# Reshaping a nanobody against a Eubacteriales helicase

Our target is a helicase from Eubacteriales, possibly just one domain of it.

Target sequence: MRGIVIDPGAKPELYRLPDTLQELQRFMGGYAQRCPIDNKFAALFYLPQAGQSLPTRHYNGRWFYGRLCLVGWRNARMTDLPMPLAEELLQKFTPVEVTP

Starting nanobody, numbered sequentially along the chain: QVQLQESGGGLVQSGGSLRLSCAASRNILSLLVVGWYRQAPGNQRELVASIYRSGNTGYVDSVKGRFTISRDIAENTVYLQMNSLNPEDTAVYYCKGIERSGDLLLEYWGKGTQVTVSS

Predicted structure:
Amino acid sequence: MRGIVIDPGAKPELYRLPDTLQELQRFMGGYAQRCPIDNKFAALFYLPQAGQSLPTRHYNGRWFYGRLCLVGWRNARMTDLPMPLAEELLQKFTPVEVTP
Amino acid sequence: QVQLQESGGGLVQSGGSLRLSCAASRNILSLLVVGWYRQAPGNQRELVASIYRSGNTGYVDSVKGRFTISRDIAENTVYLQMNSLNPEDTAVYYCKGIERSGDLLLEYWGKGTQVTVSS
């Protein structure tokens, strides 16, 4: 499944992500939750209990920690991230900041 | 595997200064980010400051202007200069590094160094 991975201190990268939540959680290293983003055809997955990890990105007034994943989202299911949207999200998350 | 070792902790009077060191067993530029954490008794471990592989730095509000994170790449060491210390800074300070190895995001912790600030 085409998506984006964002690790602490790293630029966002296009990635072939697992297409089940269970496997995605294993790839991310824990229990993952979905955060809606500005586009209804994408979703941000994050680790809500990653307080012991390092900060990754600030988005929509809050800090996210640890590995983050962006995937396509349609009909309440993960999908391939459409390439035009992936290009937009790669640019949006390119700046790396280190401040909680 | 990267090994991290903190040093430079101790007992200091309020208003004093300390410099902590985090020595890495190999090239610190293999780490995406190195962070200093602290843990006071009865509290969770909290981030204090970070330095990215790029050299960009970040601080939590409670230490801005008092603490400075830096590094010496040739010595594979990250530093935390702590000035204007107060008793609320008393904690065990830990160094943490993050490395990406293929699909894995690897985390390394030091064993910690005690900082005690007396009034």

Every structure and outcome here comes from computation, and none from a measurement of binding.

## 1. L32V/Y52F/G58S

We begin with L32V/Y52F/G58S, and predicted binding is greatly reduced. In the starting design, our baseline, CDR2 residue Y52 lies against target G9 and V96 to V98, and hydrogen bonds to the backbone of P55 and E97. Binder L32 in CDR1 and G58 in CDR2 only graze the target. Losing the tyrosine hydroxyl may matter, but the variant has no reliable pose in which to check.

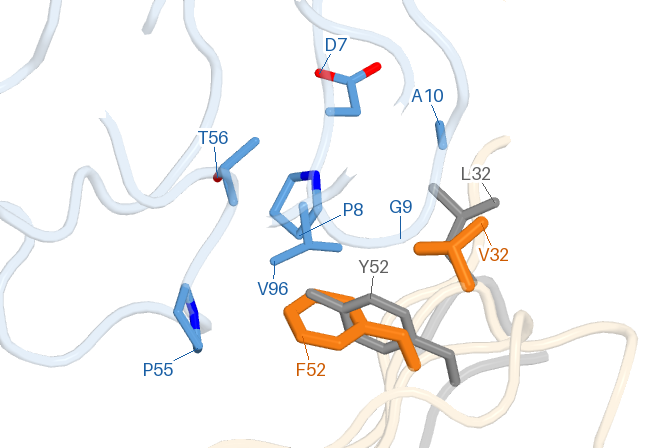
Y52F and L32V near target P8, G9, P55 and V96, with old side chains gray, new ones orange and target residues blue. Dashes in these pictures mark polar contacts in a single prediction; only those that persist from model to model count as bonds in the text.

## 2. V33L/L104F/L105F

V33L/L104F/L105F ranks far lower than the baseline. Originally, V33 in CDR1 rests on target P8 and L54. Over in CDR3, L105 meets target D7 and R67, while L104 just brushes R67. All three side chains grow, so crowding is plausible, although the model cannot place this variant with confidence.

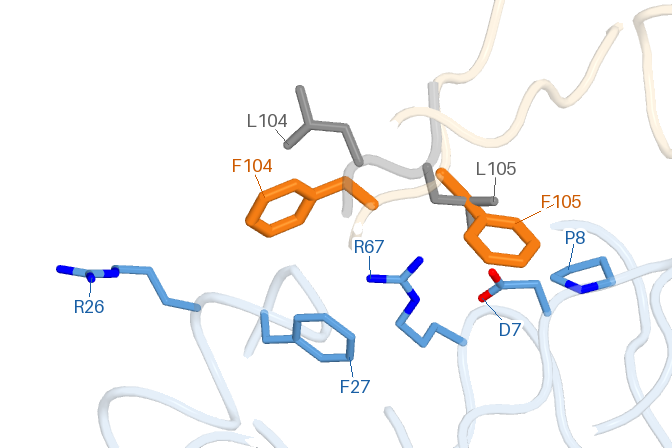
L105F and L104F laid onto the earlier design's pose, near target D7, F27 and R67.

## 3. N56R

With N56R alone, predicted binding is essentially unchanged. This CDR2 position skims target V96 both before and after. The arginine brings length and positive charge but finds no partner for them, and we keep the baseline.

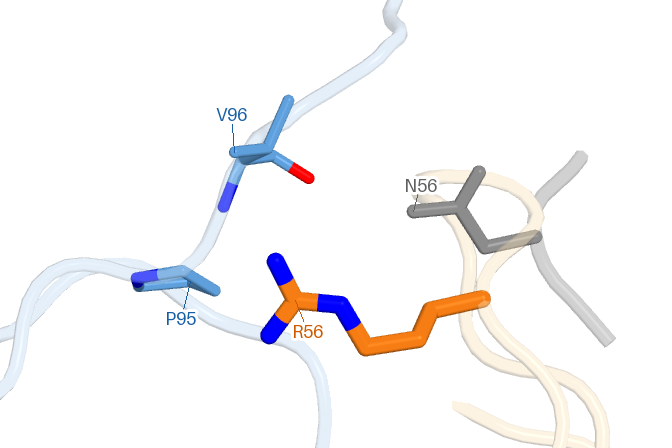
N56R beside target P95 and V96.

## 4. Y52R/G58P/G102V

Y52R/G58P/G102V is computed to be strongly unfavorable, and yields no dependable pose. The binder trades the ring that covers target G9 and V96 for a flexible, charged chain. It also loses two glycines, G58 near target V98 and CDR3's G102 near target Y15. Both touch only lightly, but glycine permits backbone shapes that proline and valine resist, so any of the three could be responsible.

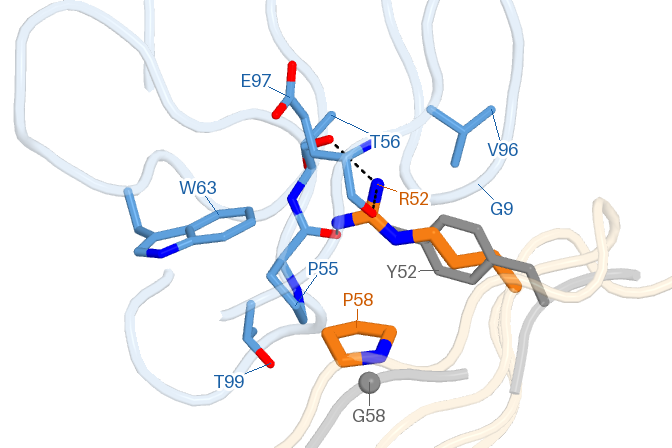
Y52R and G58P near target G9, P55, V96 and E97.

## 5. L32R/L105N

L32R/L105N is predicted to be harmless, though no improvement. Binder R32 turns a glancing contact into a salt bridge with target D7 and also leans on A10. Binder N105 hydrogen bonds to D7, giving up the leucine's contact with R67. Nearby contacts shuffle, and framework residue Y37 loses its bond to the target's S53 backbone. Gains and losses may simply cancel, and the baseline stays.

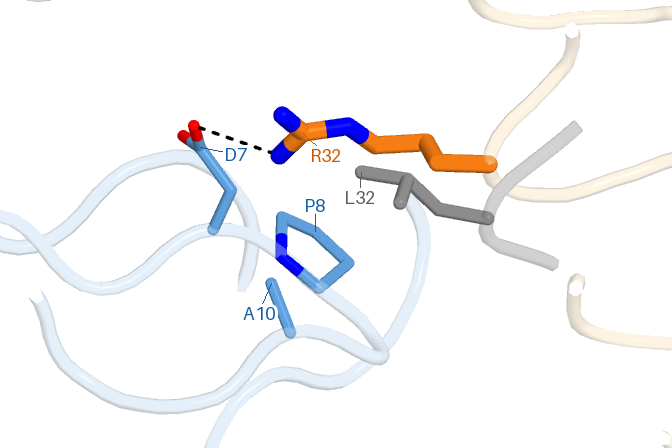
L32R with target D7, P8 and A10.

## 6. Y52K/G58W

Next comes Y52K/G58W, which is expected to hurt badly. Lysine cannot reproduce the tyrosine's flat face against target G9 and V96, and tryptophan puts great bulk where glycine only skirted target V98 and T99. With no trustworthy pose, we cannot separate these two explanations.

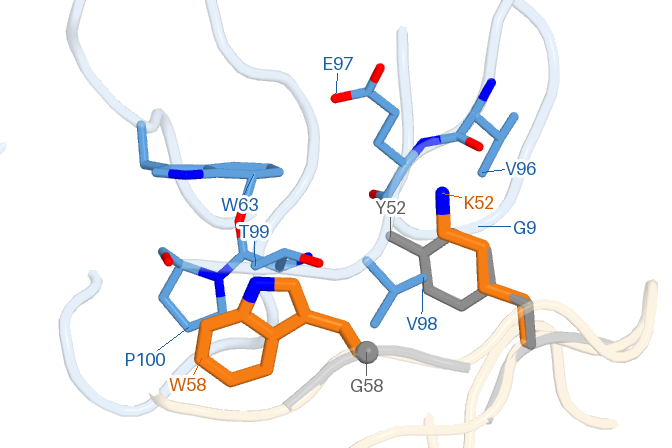
Y52K and G58W laid onto the earlier design's pose, near target G9, V96, V98 and T99.

## 7. T57D/I98P/D103F

Predicted binding is sharply reduced for T57D/I98P/D103F, whose placement is uncertain. In the baseline, CDR3's D103 hydrogen bonds to target Y15, lies against Y15 and F27, and bonds to R67 through backbone. Phenylalanine has no polar side-chain group to offer Y15. Proline, meanwhile, could distort CDR3 where I98 meets target P8 and L54. T57 in CDR2 hardly reaches target V98, so its part is less clear.

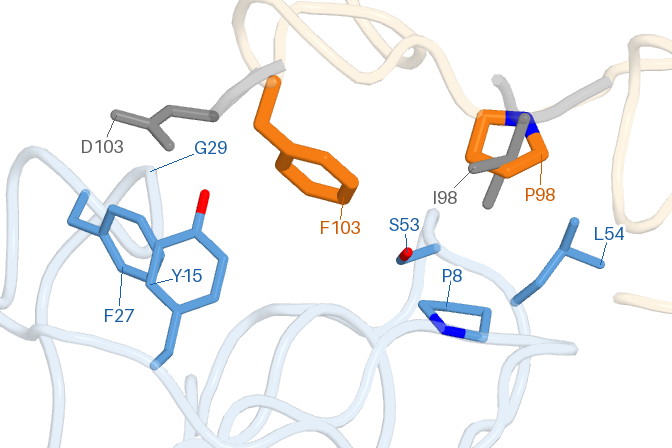
D103F and I98P laid onto the earlier design's pose, near target P8, Y15, F27 and L54.

## 8. S50Q

The single replacement S50Q ranks lower. This CDR2 serine sits at the edge of contact with target L54 and V98. A longer polar side chain may be awkward among such hydrophobic neighbors, but that is an inference, since the variant has no convincing pose.

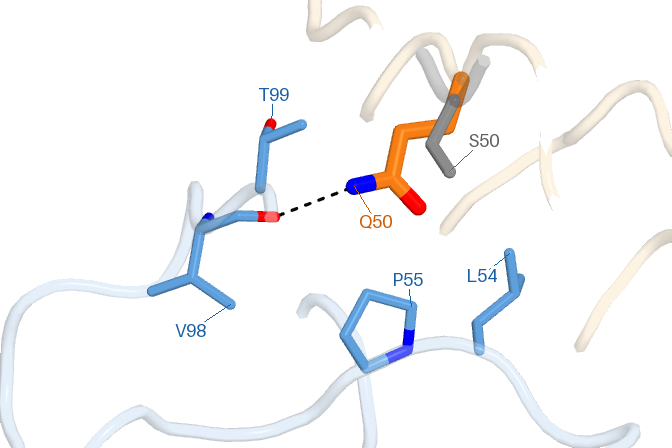
S50Q near target L54, P55 and V98.

## 9. V33A

V33A is expected to help, and it becomes our baseline. Look at what it gives up, though. The binder's valine rests on target P8 and L54, whereas alanine only brushes L54, and binder Y52 loses its hold on target E97 as well. The contacts do not explain the gain. Perhaps a smaller side chain lets the surfaces settle together more comfortably.

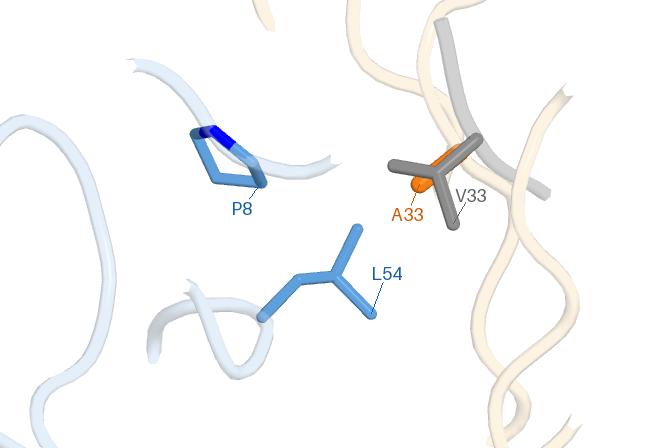
V33A facing target P8 and L54.

## 10. S50M

On this new baseline, S50M leaves predicted binding about the same. Methionine reaches target P55 properly, where serine only approaches L54, P55 and V98. A flexible nonpolar chain seems to be tolerated here, but we do not carry it forward.

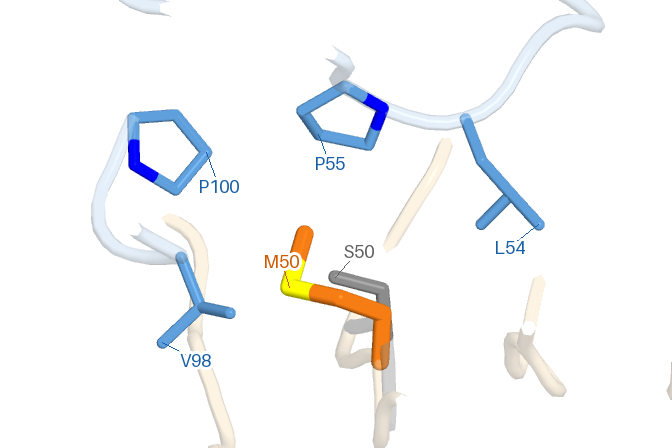
S50M near target L54, P55 and V98.

## 11. S50L

S50L is likewise computed to be neutral. The leucine settles against both target L54 and P55, and CDR3's E107 picks up a hydrogen bond to target S53. Extra contact does not automatically lift a design, and the baseline keeps its serine.

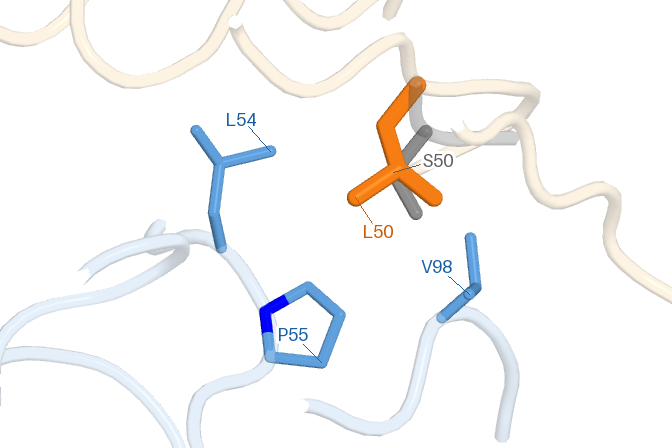
S50L alongside target L54, P55 and V98.

## 12. L105Y

L105Y is predicted to be harmful. The binder's leucine spans target D7 and R67. Tyrosine keeps D7, adds P8 and hydrogen bonds to S53, as does binder E107, but it leaves R67. That loss alone is a weak explanation, since the variant with N105 also leaves R67 and holds its rank. The ring may just fit this spot poorly.

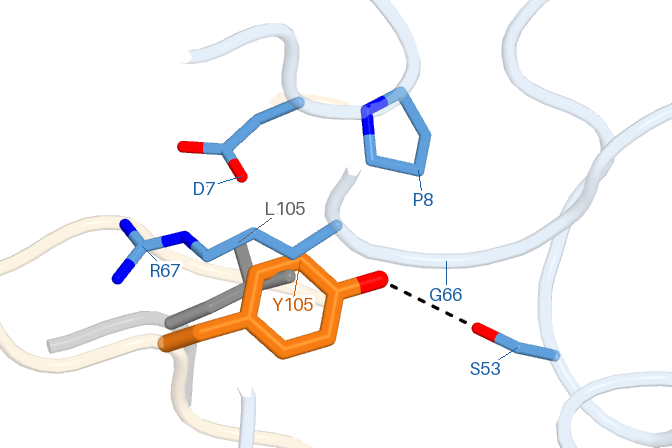
L105Y among target D7, P8, S53 and R67.

## 13. L32N/S50W

For L32N/S50W, predicted binding is greatly improved, and we adopt both replacements. In CDR1, asparagine exchanges the leucine's contact with target A10 for a hydrogen bond to the P8 backbone. In CDR2, tryptophan covers target L54 and P55, which serine scarcely reaches. So we have a polar group meeting exposed backbone and a broad ring meeting a nonpolar patch. Both make chemical sense, but neither is tested alone, so they share the credit.

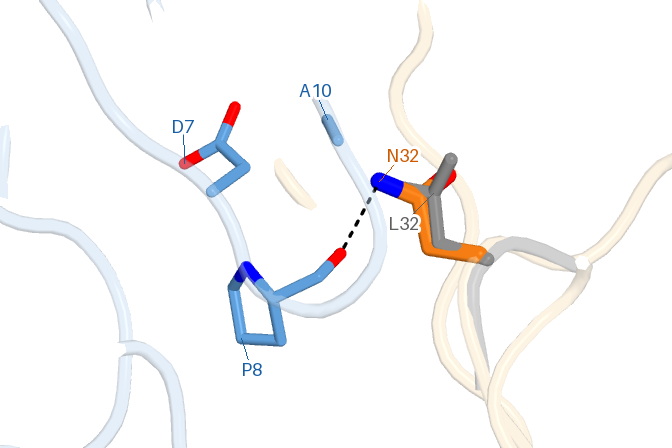
L32N near target D7, P8 and A10.

## 14. Y52W

Y52W ranks about level with that baseline. Like the tyrosine, the binder's tryptophan contacts target G9 and P55 and hydrogen bonds to the P55 backbone. It lets go of P8 and reaches W63 and V96. An aromatic ring with a hydrogen-bond donor apparently works in either form, and we stay with tyrosine.

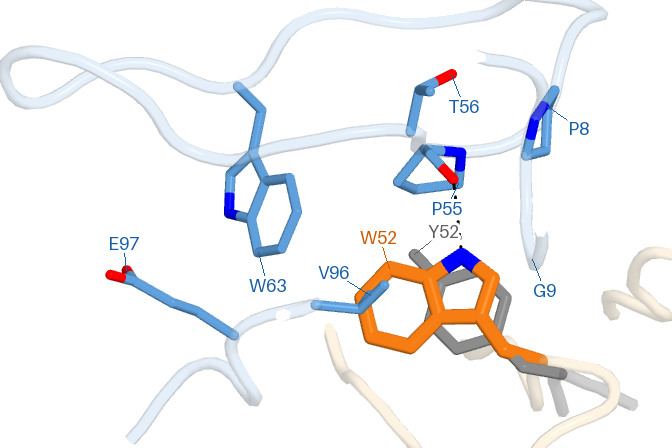
Y52W with target P8, G9, P55, W63 and V96.

## 15. L29S/Y52W/N56R

L29S/Y52W/N56R is computed to be favorable, and all three enter the baseline. Binder W52 makes the contacts we just saw, and R56 now lies against target V96, where asparagine only skimmed E97 to T99. Position 29 in CDR1 has no lasting target contact either way. Elsewhere, binder A33 closes on target L54, while Y37 loses a bond to the target's Q52 backbone.

Remember that Y52W and N56R are each neutral alone, the latter on the starting design. They may cooperate around V96, or S29 may act indirectly through its loop.

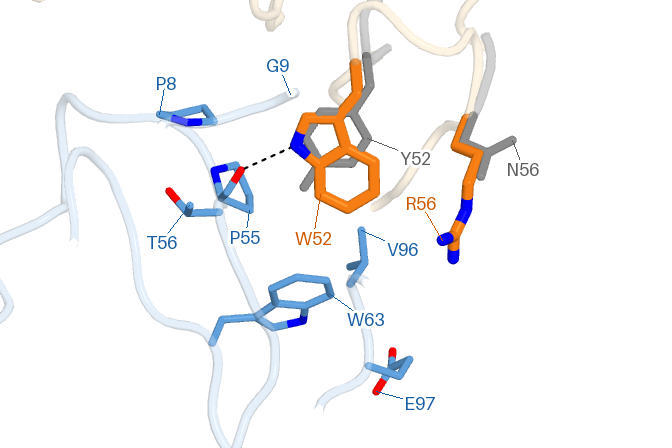
Y52W and N56R near target G9, P55, W63 and V96.

## 16. R53P/K96G/L104E

R53P/K96G/L104E ranks much lower. The clearest loss is at the base of CDR3, where K96 hydrogen bonds to the target's Q52 backbone and glycine cannot reach it. Proline at CDR2 position 53 gains contact with target G9, but may constrain the loop. Binder E104 stays as marginal to target R67 as the leucine, despite its opposite charge. The missing lysine is a reasonable suspect, though not an isolated one.

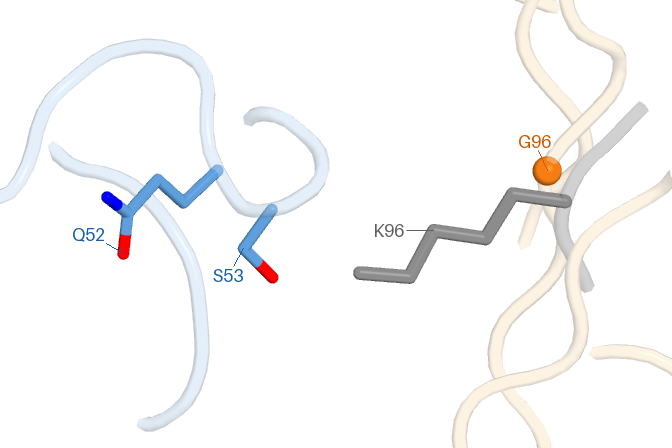
K96G beside target Q52 and S53.

## 17. I98K/D103R/L105I

Now take I98K/D103R/L105I, predicted to be very harmful, with no well-defined pose. Lysine puts a charge where binder I98 meets hydrophobic target L54. Arginine replaces the aspartate bonded to target Y15, bringing positive charge near target R67. Isoleucine reshapes the side chain that lies across target D7 and R67. Each could disturb CDR3.

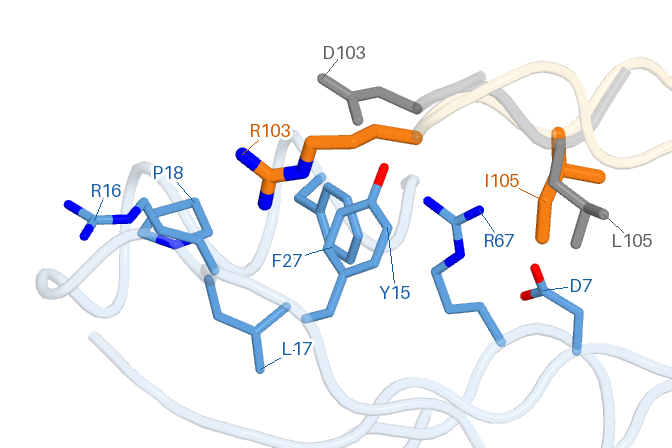
L105I and D103R laid onto the earlier design's pose, near target D7, Y15, F27 and R67.

## 18. A33V/R56K/L105V

A33V/R56K/L105V is expected to hurt considerably. Binder V33 regains target P8, K56 shifts from target V96 to E97, and the shorter V105 keeps target D7 but loses R67. The effects spread, too: binder N32 moves its backbone partner from P8 to G9, and W52 loses G9 and its bond to P55, although Y37 recovers its bond to target Q52. This agrees with the earlier preference for alanine at 33, without singling that position out.

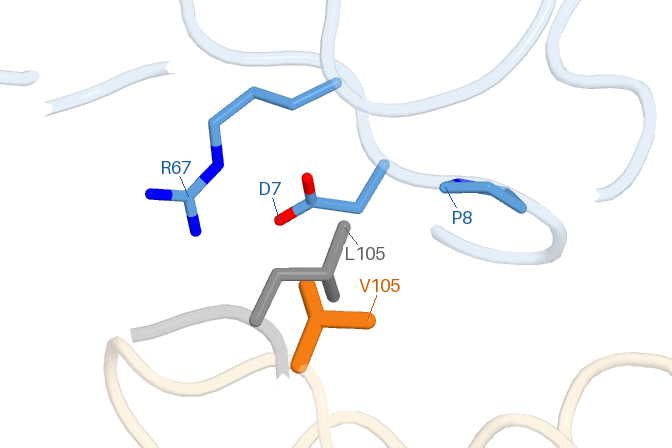
L105V near target D7, P8 and R67.

## 19. W52I/R53V/L104D

With W52I/R53V/L104D, predicted binding is heavily reduced. Binder I52 still reaches target G9 and V96, but loses W63, P55 and the backbone hydrogen bond. Binder W50 slips from target W63 toward L54, and A33 loses L54. Binder V53 and D104 remain peripheral, and new hydrogen bonds from R56 to the target's V96 backbone and from R100 to target Y15 do not compensate. The lost ring is the likeliest cause, although three things change together.

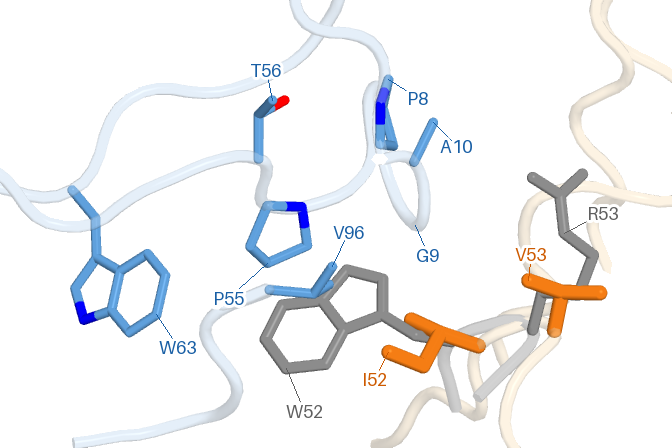
W52I and R53V near target G9, P55, W63 and V96.

## What this target asks of a binder

Our best design is variant 15, carrying L29S/L32N/V33A/S50W/Y52W/N56R. It ranks far higher than the start, and its modelled interface is confident.

Final sequence: QVQLQESGGGLVQSGGSLRLSCAASRNISSLNAVGWYRQAPGNQRELVAWIWRSGRTGYVDSVKGRFTISRDIAENTVYLQMNSLNPEDTAVYYCKGIERSGDLLLEYWGKGTQVTVSS

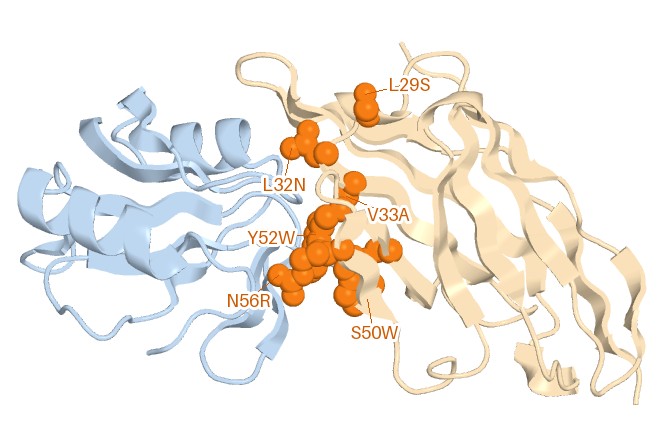
The whole final complex, with the target pale blue, the binder pale orange and side chains that differ from the start as orange spheres.

So what do the predictions favor? Around target P55, W63 and V96, they favor broad aromatic surfaces: the binder's W50, and at 52 a tryptophan or tyrosine that also hydrogen bonds to the P55 backbone. Binder R56 borders this patch. In CDR1, they favor a small alanine at 33 against target L54, and asparagine at 32 bonding to the P8 backbone. Of these choices, only the alanine shows a gain on its own.

The rest of the interface is inherited. Binder Y37, L47, K96 and I98 hold the target's Q52 to P55 loop, pairing nonpolar contact with hydrogen bonds to its backbone. Binder R100 forms salt bridges with target D7 and E13, despite sitting near the like charge of R67. Binder D103 supplies a polar partner for target Y15 beside F27, and L105 lies across D7 and R67.

The predictions argue against glutamine at 50 and tyrosine at 105. More tentatively, because these replacements come in groups, they argue against bulk at 33, losing the ring or its donor at 52, replacing G58, and disturbing K96, I98 or D103. Above all, they favor side chains whose size and chemistry fit their neighbors, since added contacts alone often bring no predicted gain.